Client: The target is the adaptor protein ClpS core domain-containing protein from Chamaesiphon.

Target sequence: MSVETIEQRSTSRKLAPNYRVLLHNDDFNSMEHVVQVLMTNIPHMSETKAISVMMEAHQNEMALVIVCNQEHAEHYCDVLKSHGLTSTIEPAE

Starting nanobody: QVQLVESGGGLVQPGRSLRLSCAASGYTVRSHAMAWYRQAPGKQRELVASIFSNGNTNYADSVKGRFTISRDNGKNTVYLQMNSLKPEDTAVYYCNVNFFYYWGQGTQVTVSS

The two are predicted to dock like this:
Amino acid sequence: MSVETIEQRSTSRKLAPNYRVLLHNDDFNSMEHVVQVLMTNIPHMSETKAISVMMEAHQNEMALVIVCNQEHAEHYCDVLKSHGLTSTIEPAE
Amino acid sequence: QVQLVESGGGLVQPGRSLRLSCAASGYTVRSHAMAWYRQAPGKQRELVASIFSNGNTNYADSVKGRFTISRDNGKNTVYLQMNSLKPEDTAVYYCNVNFFYYWGQGTQVTVSS
Repeated sequence: MSVETIEQRSTSRKLAPNYRVLLHNDDFNSMEHVVQVLMTNIPHMSETKAISVMMEAHQNEMALVIVCNQEHAEHYCDVLKSHGLTSTIEPAE
Repeated sequence: QVQLVESGGGLVQPGRSLRLSCAASGYTVRSHAMAWYRQAPGKQRELVASIFSNGNTNYADSVKGRFTISRDNGKNTVYLQMNSLKPEDTAVYYCNVNFFYYWGQGTQVTVSS
């Protein structure tokens, strides 16, 4: 294993937010359902923020839900999908 | 075609109560989310309370335990009961239907010694 590989892992752990959780627009879910799912399942998700996220996905096809480590991002994405929403994750930065 | 008429605002002393009403026409209050927002001078409009079509309610932390949102489907009206009013509650209060779609013109609430 090279020194460069070790430094990259160390730097990654210190510096970057890991992943973005994204919500995508869909035609199947009511606005109320989207807002309630976000508030119930995403930590620190106020109603005002949930409405903003729902509006952005509706208007711009995609909205940022939360930034967190990869393990949590995968979990939140799975939870959103389990409630019928369309969600993906991507590396932050 | 959709009209929202707020009433019940006024000037009151701290610690007193007011009940705001929002009468809707051209729209059924049972079928969609209803909310109250408020805006104090120089501040952004903020969500105060909401009631969803399934009856679930939500409140801003600053009003929990003091304010209660309710609706009367027979009168097509949504209420905000405001107890233990504080000077910080002074604002124009707006009725809202369906998140960002329909807004009333607002009613002034002033809480002052």

Consultant: All structures and binding effects here are computed predictions, and none is a laboratory measurement.

Client: Numbering sequentially along each chain, what does F to L at position 52 of the nanobody do? F52, in CDR2, packs against the target's E32, V35 and Q36.

Consultant: This mutant is predicted to bind much more weakly, and it has no reliable pose. Leucine is greasy too, but probably cannot cover this helical surface as a flat ring does.

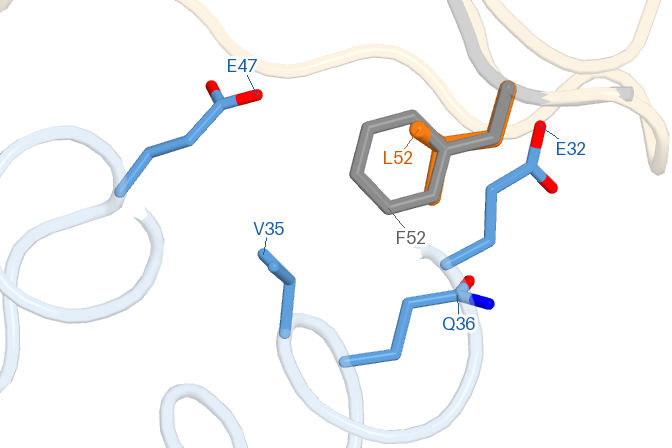
F to L at position 52 near target E32, V35, Q36 and E47, with the old side chain gray, the new one orange and target residues blue. Dashes in these pictures mark polar contacts in a single prediction; some don't hold up in repeat predictions, and the text doesn't count them.

Client: And F to L at position 99, in CDR3? F99 rests on the target's M31, E32, V35, I51 and M54.

Consultant: Predicted binding is far weaker, with no trustworthy placement. The patch is largely hydrophobic, and the smaller leucine likely leaves it underfilled.

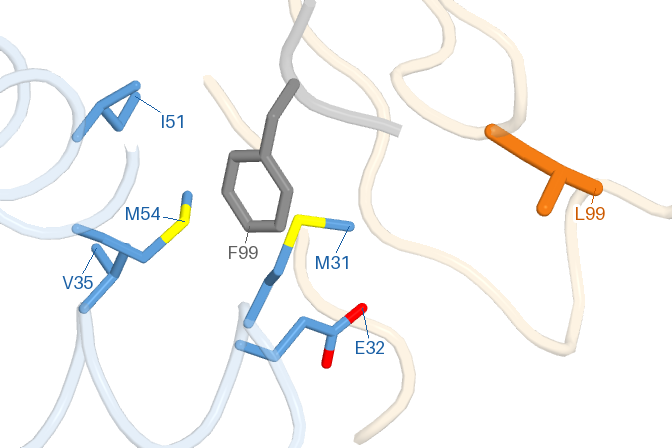
F to L at position 99 near target M31, E32, V35, I51 and M54.

Client: What about S to R at position 53? This CDR2 serine hydrogen bonds to target E32 through both backbone and side chain.

Consultant: It is predicted to bind much more weakly, and its pose is uncertain. Arginine can pair with glutamate, but its length may not suit a spot where serine bonds at close range.

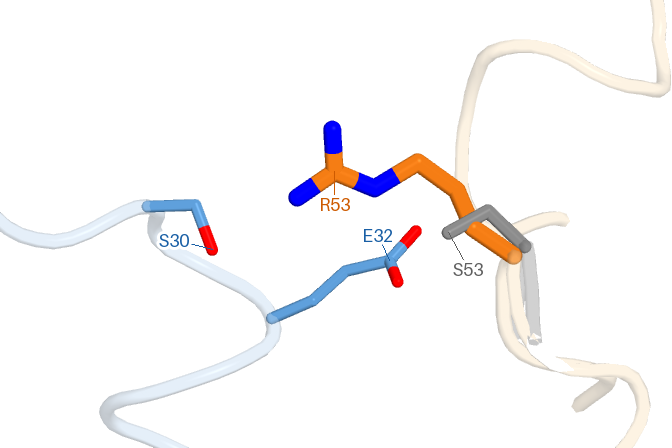
S to R at position 53 near target S30 and E32.

Client: Take N to Y at position 58, where the CDR2 asparagine lies against target M39 and E47.

Consultant: The mutant is predicted to bind about as tightly as the start. Y58 keeps those contacts and hydrogen bonds to target Q36, while binder F100 packs on target H58 and binder Y101 hydrogen bonds to it. The added contacts bring no clear gain, so the start remains the current lead.

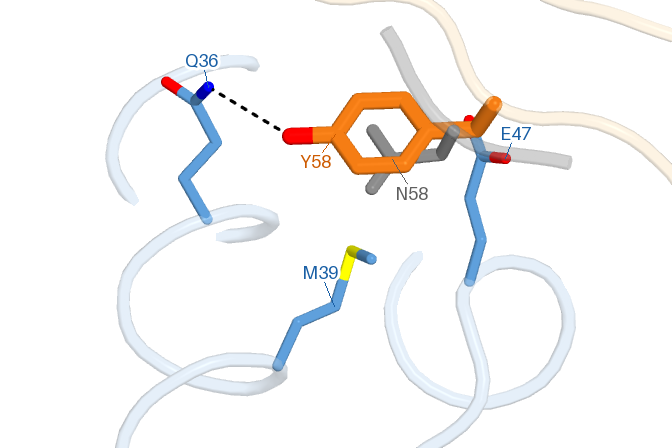
N to Y at position 58 near target Q36, M39 and E47.

Client: Suppose we combine F to Y at position 52, F to Q at position 99 and F to L at position 100. F52 and F99 cover the patches described, and F100 touches target M31 and M55.

Consultant: Together they are predicted to bind far more weakly, without a dependable pose. Polar glutamine seems a poor match for the hydrophobic patch, though the blame cannot be assigned to one substitution.

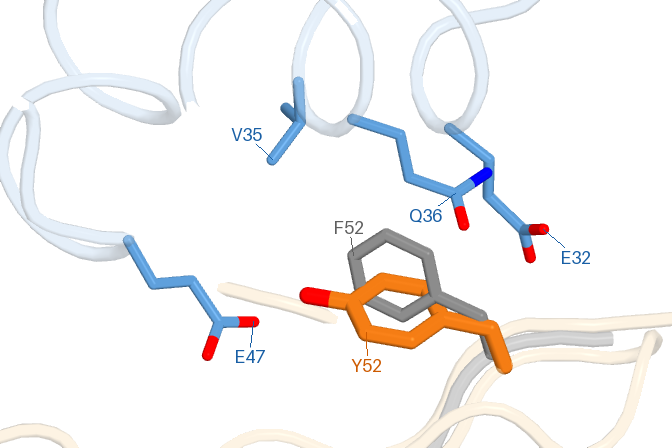
F to Y at position 52 near target E32, V35, Q36 and E47.

Client: How about F to L at position 52 with N to H at position 58? The old residues contact target E32, V35 and Q36, and M39 and E47, respectively.

Consultant: Much weaker binding is predicted, and the complex is poorly defined. L52 does that alone, so we learn little about the histidine.

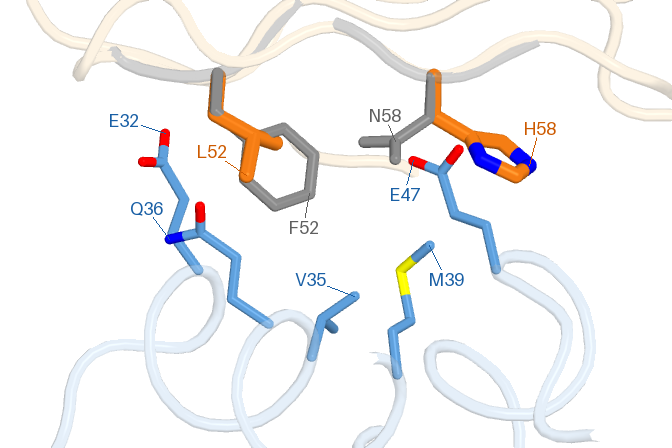
F to L at position 52 and N to H at position 58 near target E32, V35, Q36, M39 and E47.

Client: In CDR1, what does A to T at position 33 do? A33 touches target E32 and hydrogen bonds to it through the backbone.

Consultant: Predicted binding is essentially unchanged, and the current lead stays. T33 hydrogen bonds to E32, and target E47 gains packing from binder F52 and a hydrogen bond from binder N58. Threonine may simply exchange one way of holding E32 for another.

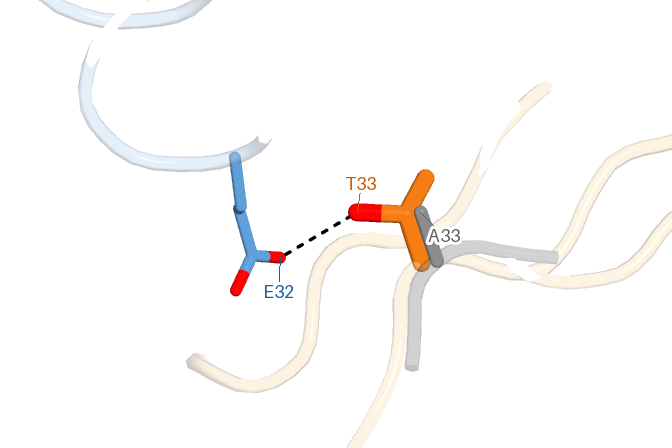
A to T at position 33 near target E32.

Client: Consider F to I at position 52, S to A at position 53 and F to T at position 100. F52 and S53 meet around target E32, and F100 lies on target M31 and M55.

Consultant: This mutant is predicted to bind much more weakly and finds no convincing pose. It gives up both rings and a bonding hydroxyl, any of which could matter.

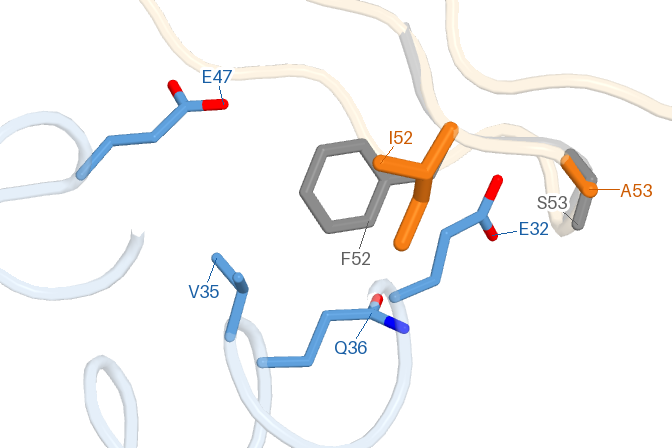
F to I at position 52 and S to A at position 53 near target E32, V35, Q36 and E47.

Client: What of S to G at position 50 with Y to L at position 101? S50 hydrogen bonds to target E47, and Y101 leans on target M31.

Consultant: The pair is predicted to bind far more weakly, with no settled placement. Glycine removes the hydroxyl that holds E47 and may loosen the backbone, but its effect is not separated from leucine's.

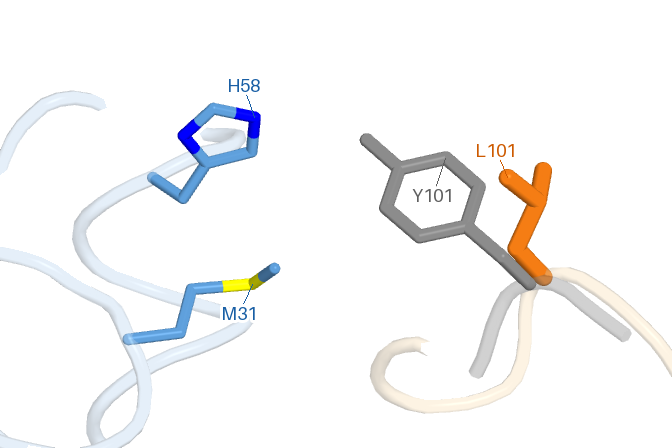
Y to L at position 101 near target M31 and H58.

Client: And F to H at position 52 with F to L at position 100? These rings cover target E32, V35 and Q36, and M31 and M55, respectively.

Consultant: Binding is predicted to be much weaker, and the pose is unreliable. Histidine's smaller, more polar ring may pack poorly against V35, although L100 could contribute.

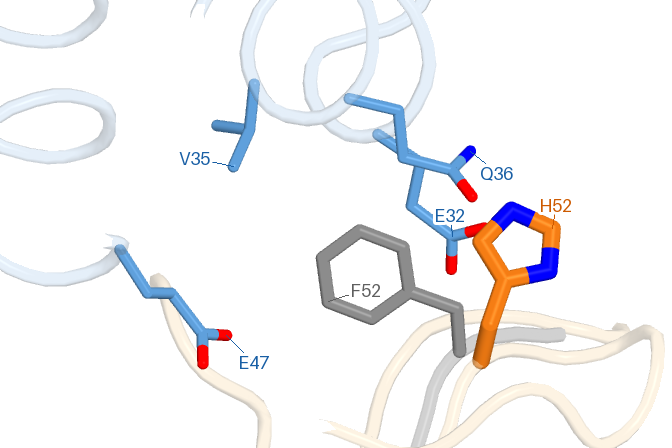
F to H at position 52 near target E32, V35, Q36 and E47.

Client: Try A to N at position 33, F to K at position 52 and N to L at position 98. A33 and F52 both contact target E32, while N98 only grazes target M31.

Consultant: It is predicted to bind far more weakly, with no credible pose. Losing the F52 ring may be enough to explain that, leaving the other substitutions unjudged.

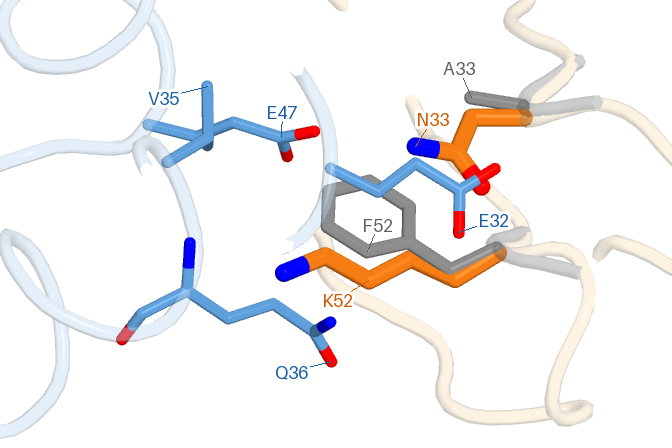
F to K at position 52 and A to N at position 33 near target E32, V35, Q36 and E47.

Client: What about F to R at position 52 alone, where the ring lies across target E32, V35 and Q36?

Consultant: The prediction is much weaker binding and an unresolved pose. Despite the nearby glutamates, positive charge apparently cannot replace the ring's packing.

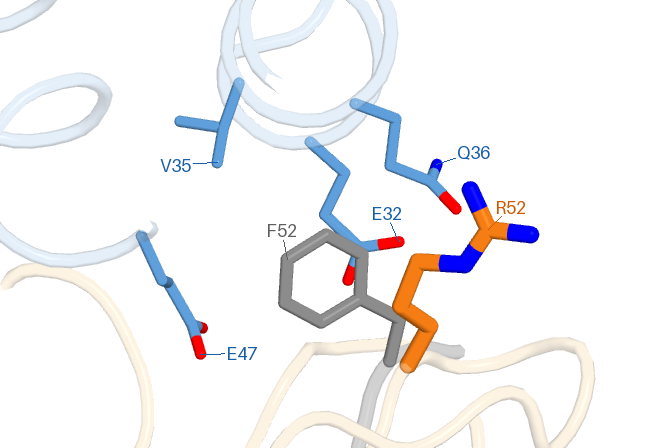
F to R at position 52 near target E32, V35, Q36 and E47.

Client: And F to M at position 52, against those same target residues?

Consultant: This mutant is also predicted to bind much more weakly, with no firm placement. Methionine is hydrophobic and nearly as large, which suggests that the ring's rigid, flat shape matters.

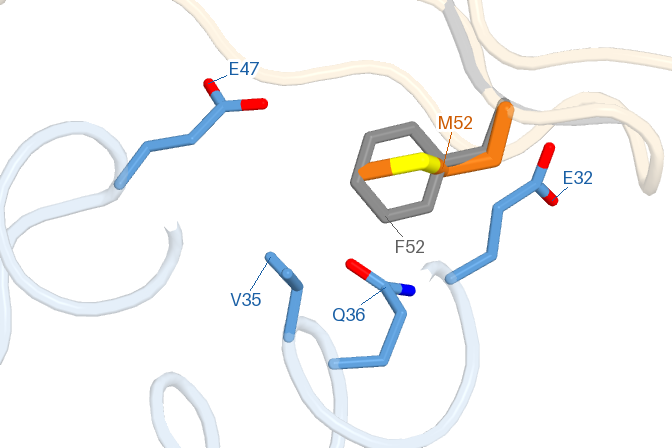
F to M at position 52 near target E32, V35, Q36 and E47.

Client: Take A to P at position 33, S to A at position 53 and N to D at position 54. A33 and S53 hydrogen bond to target E32, and N54 brushes E32 and Q36.

Consultant: Far weaker binding is predicted, without a reliable pose. Proline lacks a backbone NH, alanine lacks a hydroxyl and aspartate brings like charge near E32, so each could undermine the hold on that glutamate.

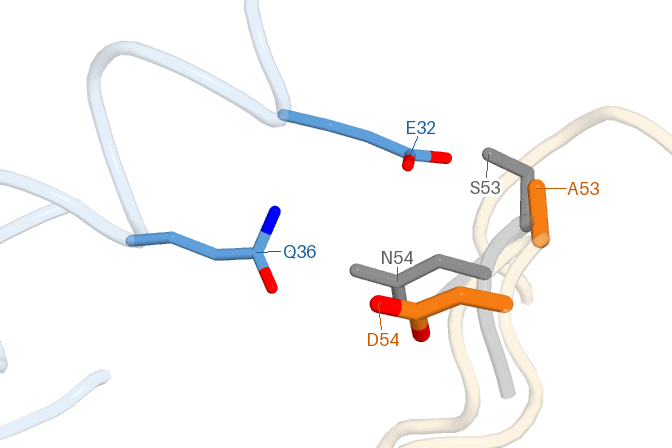
N to D at position 54 and S to A at position 53 near target E32 and Q36.

Client: What about A to W at position 33 with F to Y at position 99? A33 contacts target E32, and F99 covers target M31, E32, V35, I51 and M54.

Consultant: This mutant is predicted to bind more tightly and becomes the current lead. W33 keeps the backbone bond to E32, hydrogen bonds to target E47 and packs on I51, while Y99 preserves the old ring's contacts. Binder F52 also packs on E47, and binder N58 hydrogen bonds to it. Tryptophan's reach and ring NH plausibly suit this mixed surface, but neither substitution is tested alone.

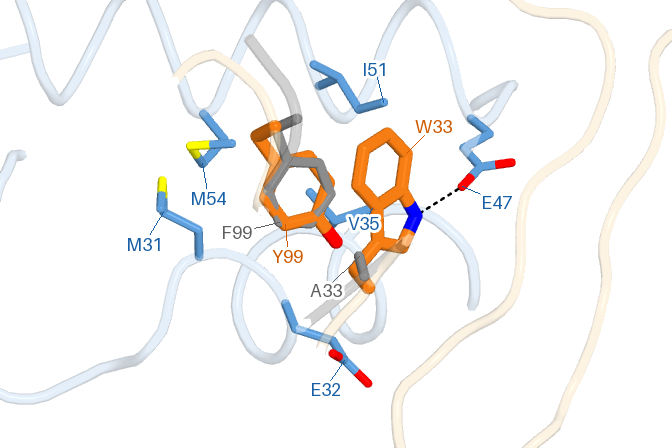
F to Y at position 99 and A to W at position 33 near target M31, E32, V35, E47, I51 and M54.

Client: On that lead, consider N to D at position 98, F to L at position 100 and Y to T at position 101. N98 skims target M31, F100 packs on M31 and M55, and Y101 on M31.

Consultant: The combination is predicted to bind more tightly, so it is carried forward as the current lead. D98 still only skims M31, L100 packs on target I51 instead, and T101 makes no lasting contact. These contacts do not explain the gain, but rings at 100 and 101 appear dispensable here.

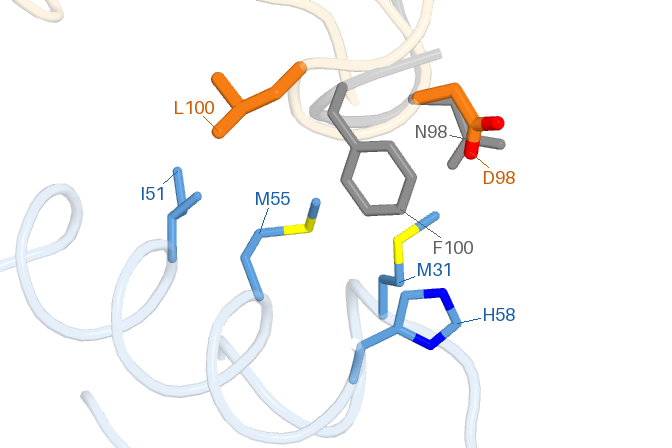
F to L at position 100 and N to D at position 98 near target M31, I51, M55 and H58.

Client: How about N to Y at position 54 with N to L at position 58? N54 lightly touches target Q36, and N58 now hydrogen bonds to target E47.

Consultant: It is predicted to bind much more weakly than the current lead, and its pose is uncertain. Leucine cannot keep the bond to E47, and tyrosine at 54 may crowd the interface. Either could be responsible.

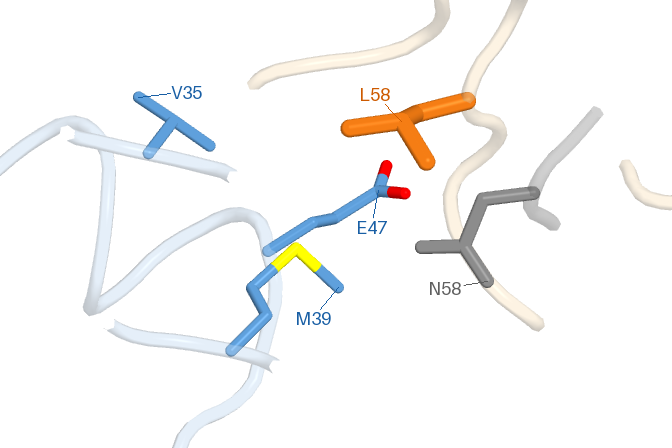
N to L at position 58 near target V35, M39 and E47.

Client: What does F to L at position 52 do in the current lead, where the ring packs on target E32, Q36, M39 and E47?

Consultant: Predicted binding is far weaker, with no dependable pose. The ring seems necessary even with the remodelled CDR1 and CDR3.

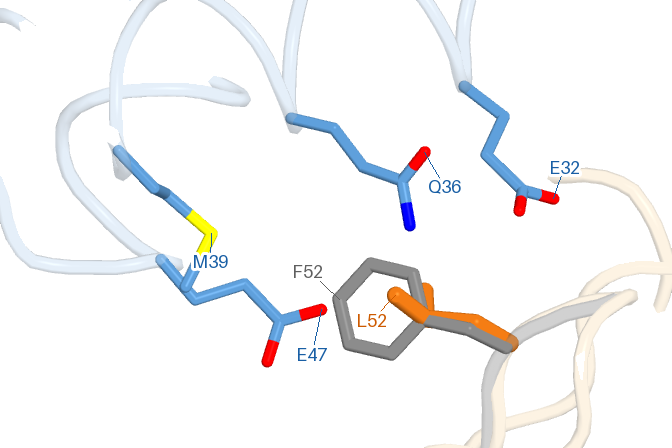
F to L at position 52 near target E32, Q36, M39 and E47.

Client: And M to S at position 34? This CDR1 methionine has no consistent contact with the target.

Consultant: The mutant is predicted to bind more tightly and becomes the current lead. S34 makes no steady contact either, so the interface offers no explanation. An indirect effect on neighbouring W33 is only a possibility.

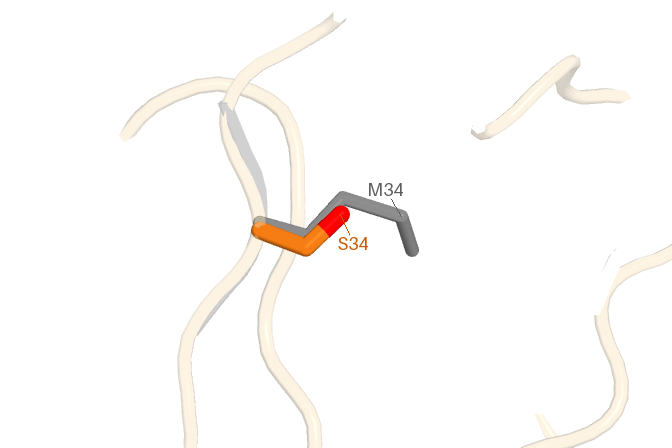
M to S at position 34, with no target residue close enough to show.

Client: Which design comes out best overall?

Consultant: That one, carrying W33, S34, D98, Y99, L100 and T101. It is predicted to bind much more tightly than the start, with a confidently modelled interface.

Final sequence: QVQLVESGGGLVQPGRSLRLSCAASGYTVRSHWSAWYRQAPGKQRELVASIFSNGNTNYADSVKGRFTISRDNGKNTVYLQMNSLKPEDTAVYYCNVDYLTYWGQGTQVTVSS

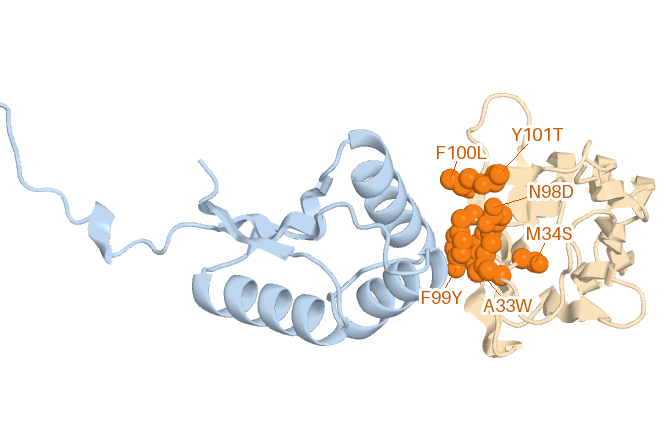
The whole final complex, with the target pale blue, the binder pale orange and side chains that differ from the start as orange spheres.

Client: So what does this target want from a binder?

Consultant: The predictions favor aromatic packing on its helices, with hydrogen bonds to its glutamates. The binder needs phenylalanine at 52 and an aromatic ring at 99, over target M31, V35, I51 and M54. Binder S53 holds target E32, while W33, S50 and N58 bond to target E47, which framework L47 also touches. W33 and L100 cover target I51. Serine is favored over methionine at 34, and positions 100 and 101 can do without rings.

The predictions argue against replacing F52, shrinking 99 to leucine or putting arginine at 53. Removing hydrogen bond donors around the glutamates also looks risky, though that evidence comes from combined substitutions.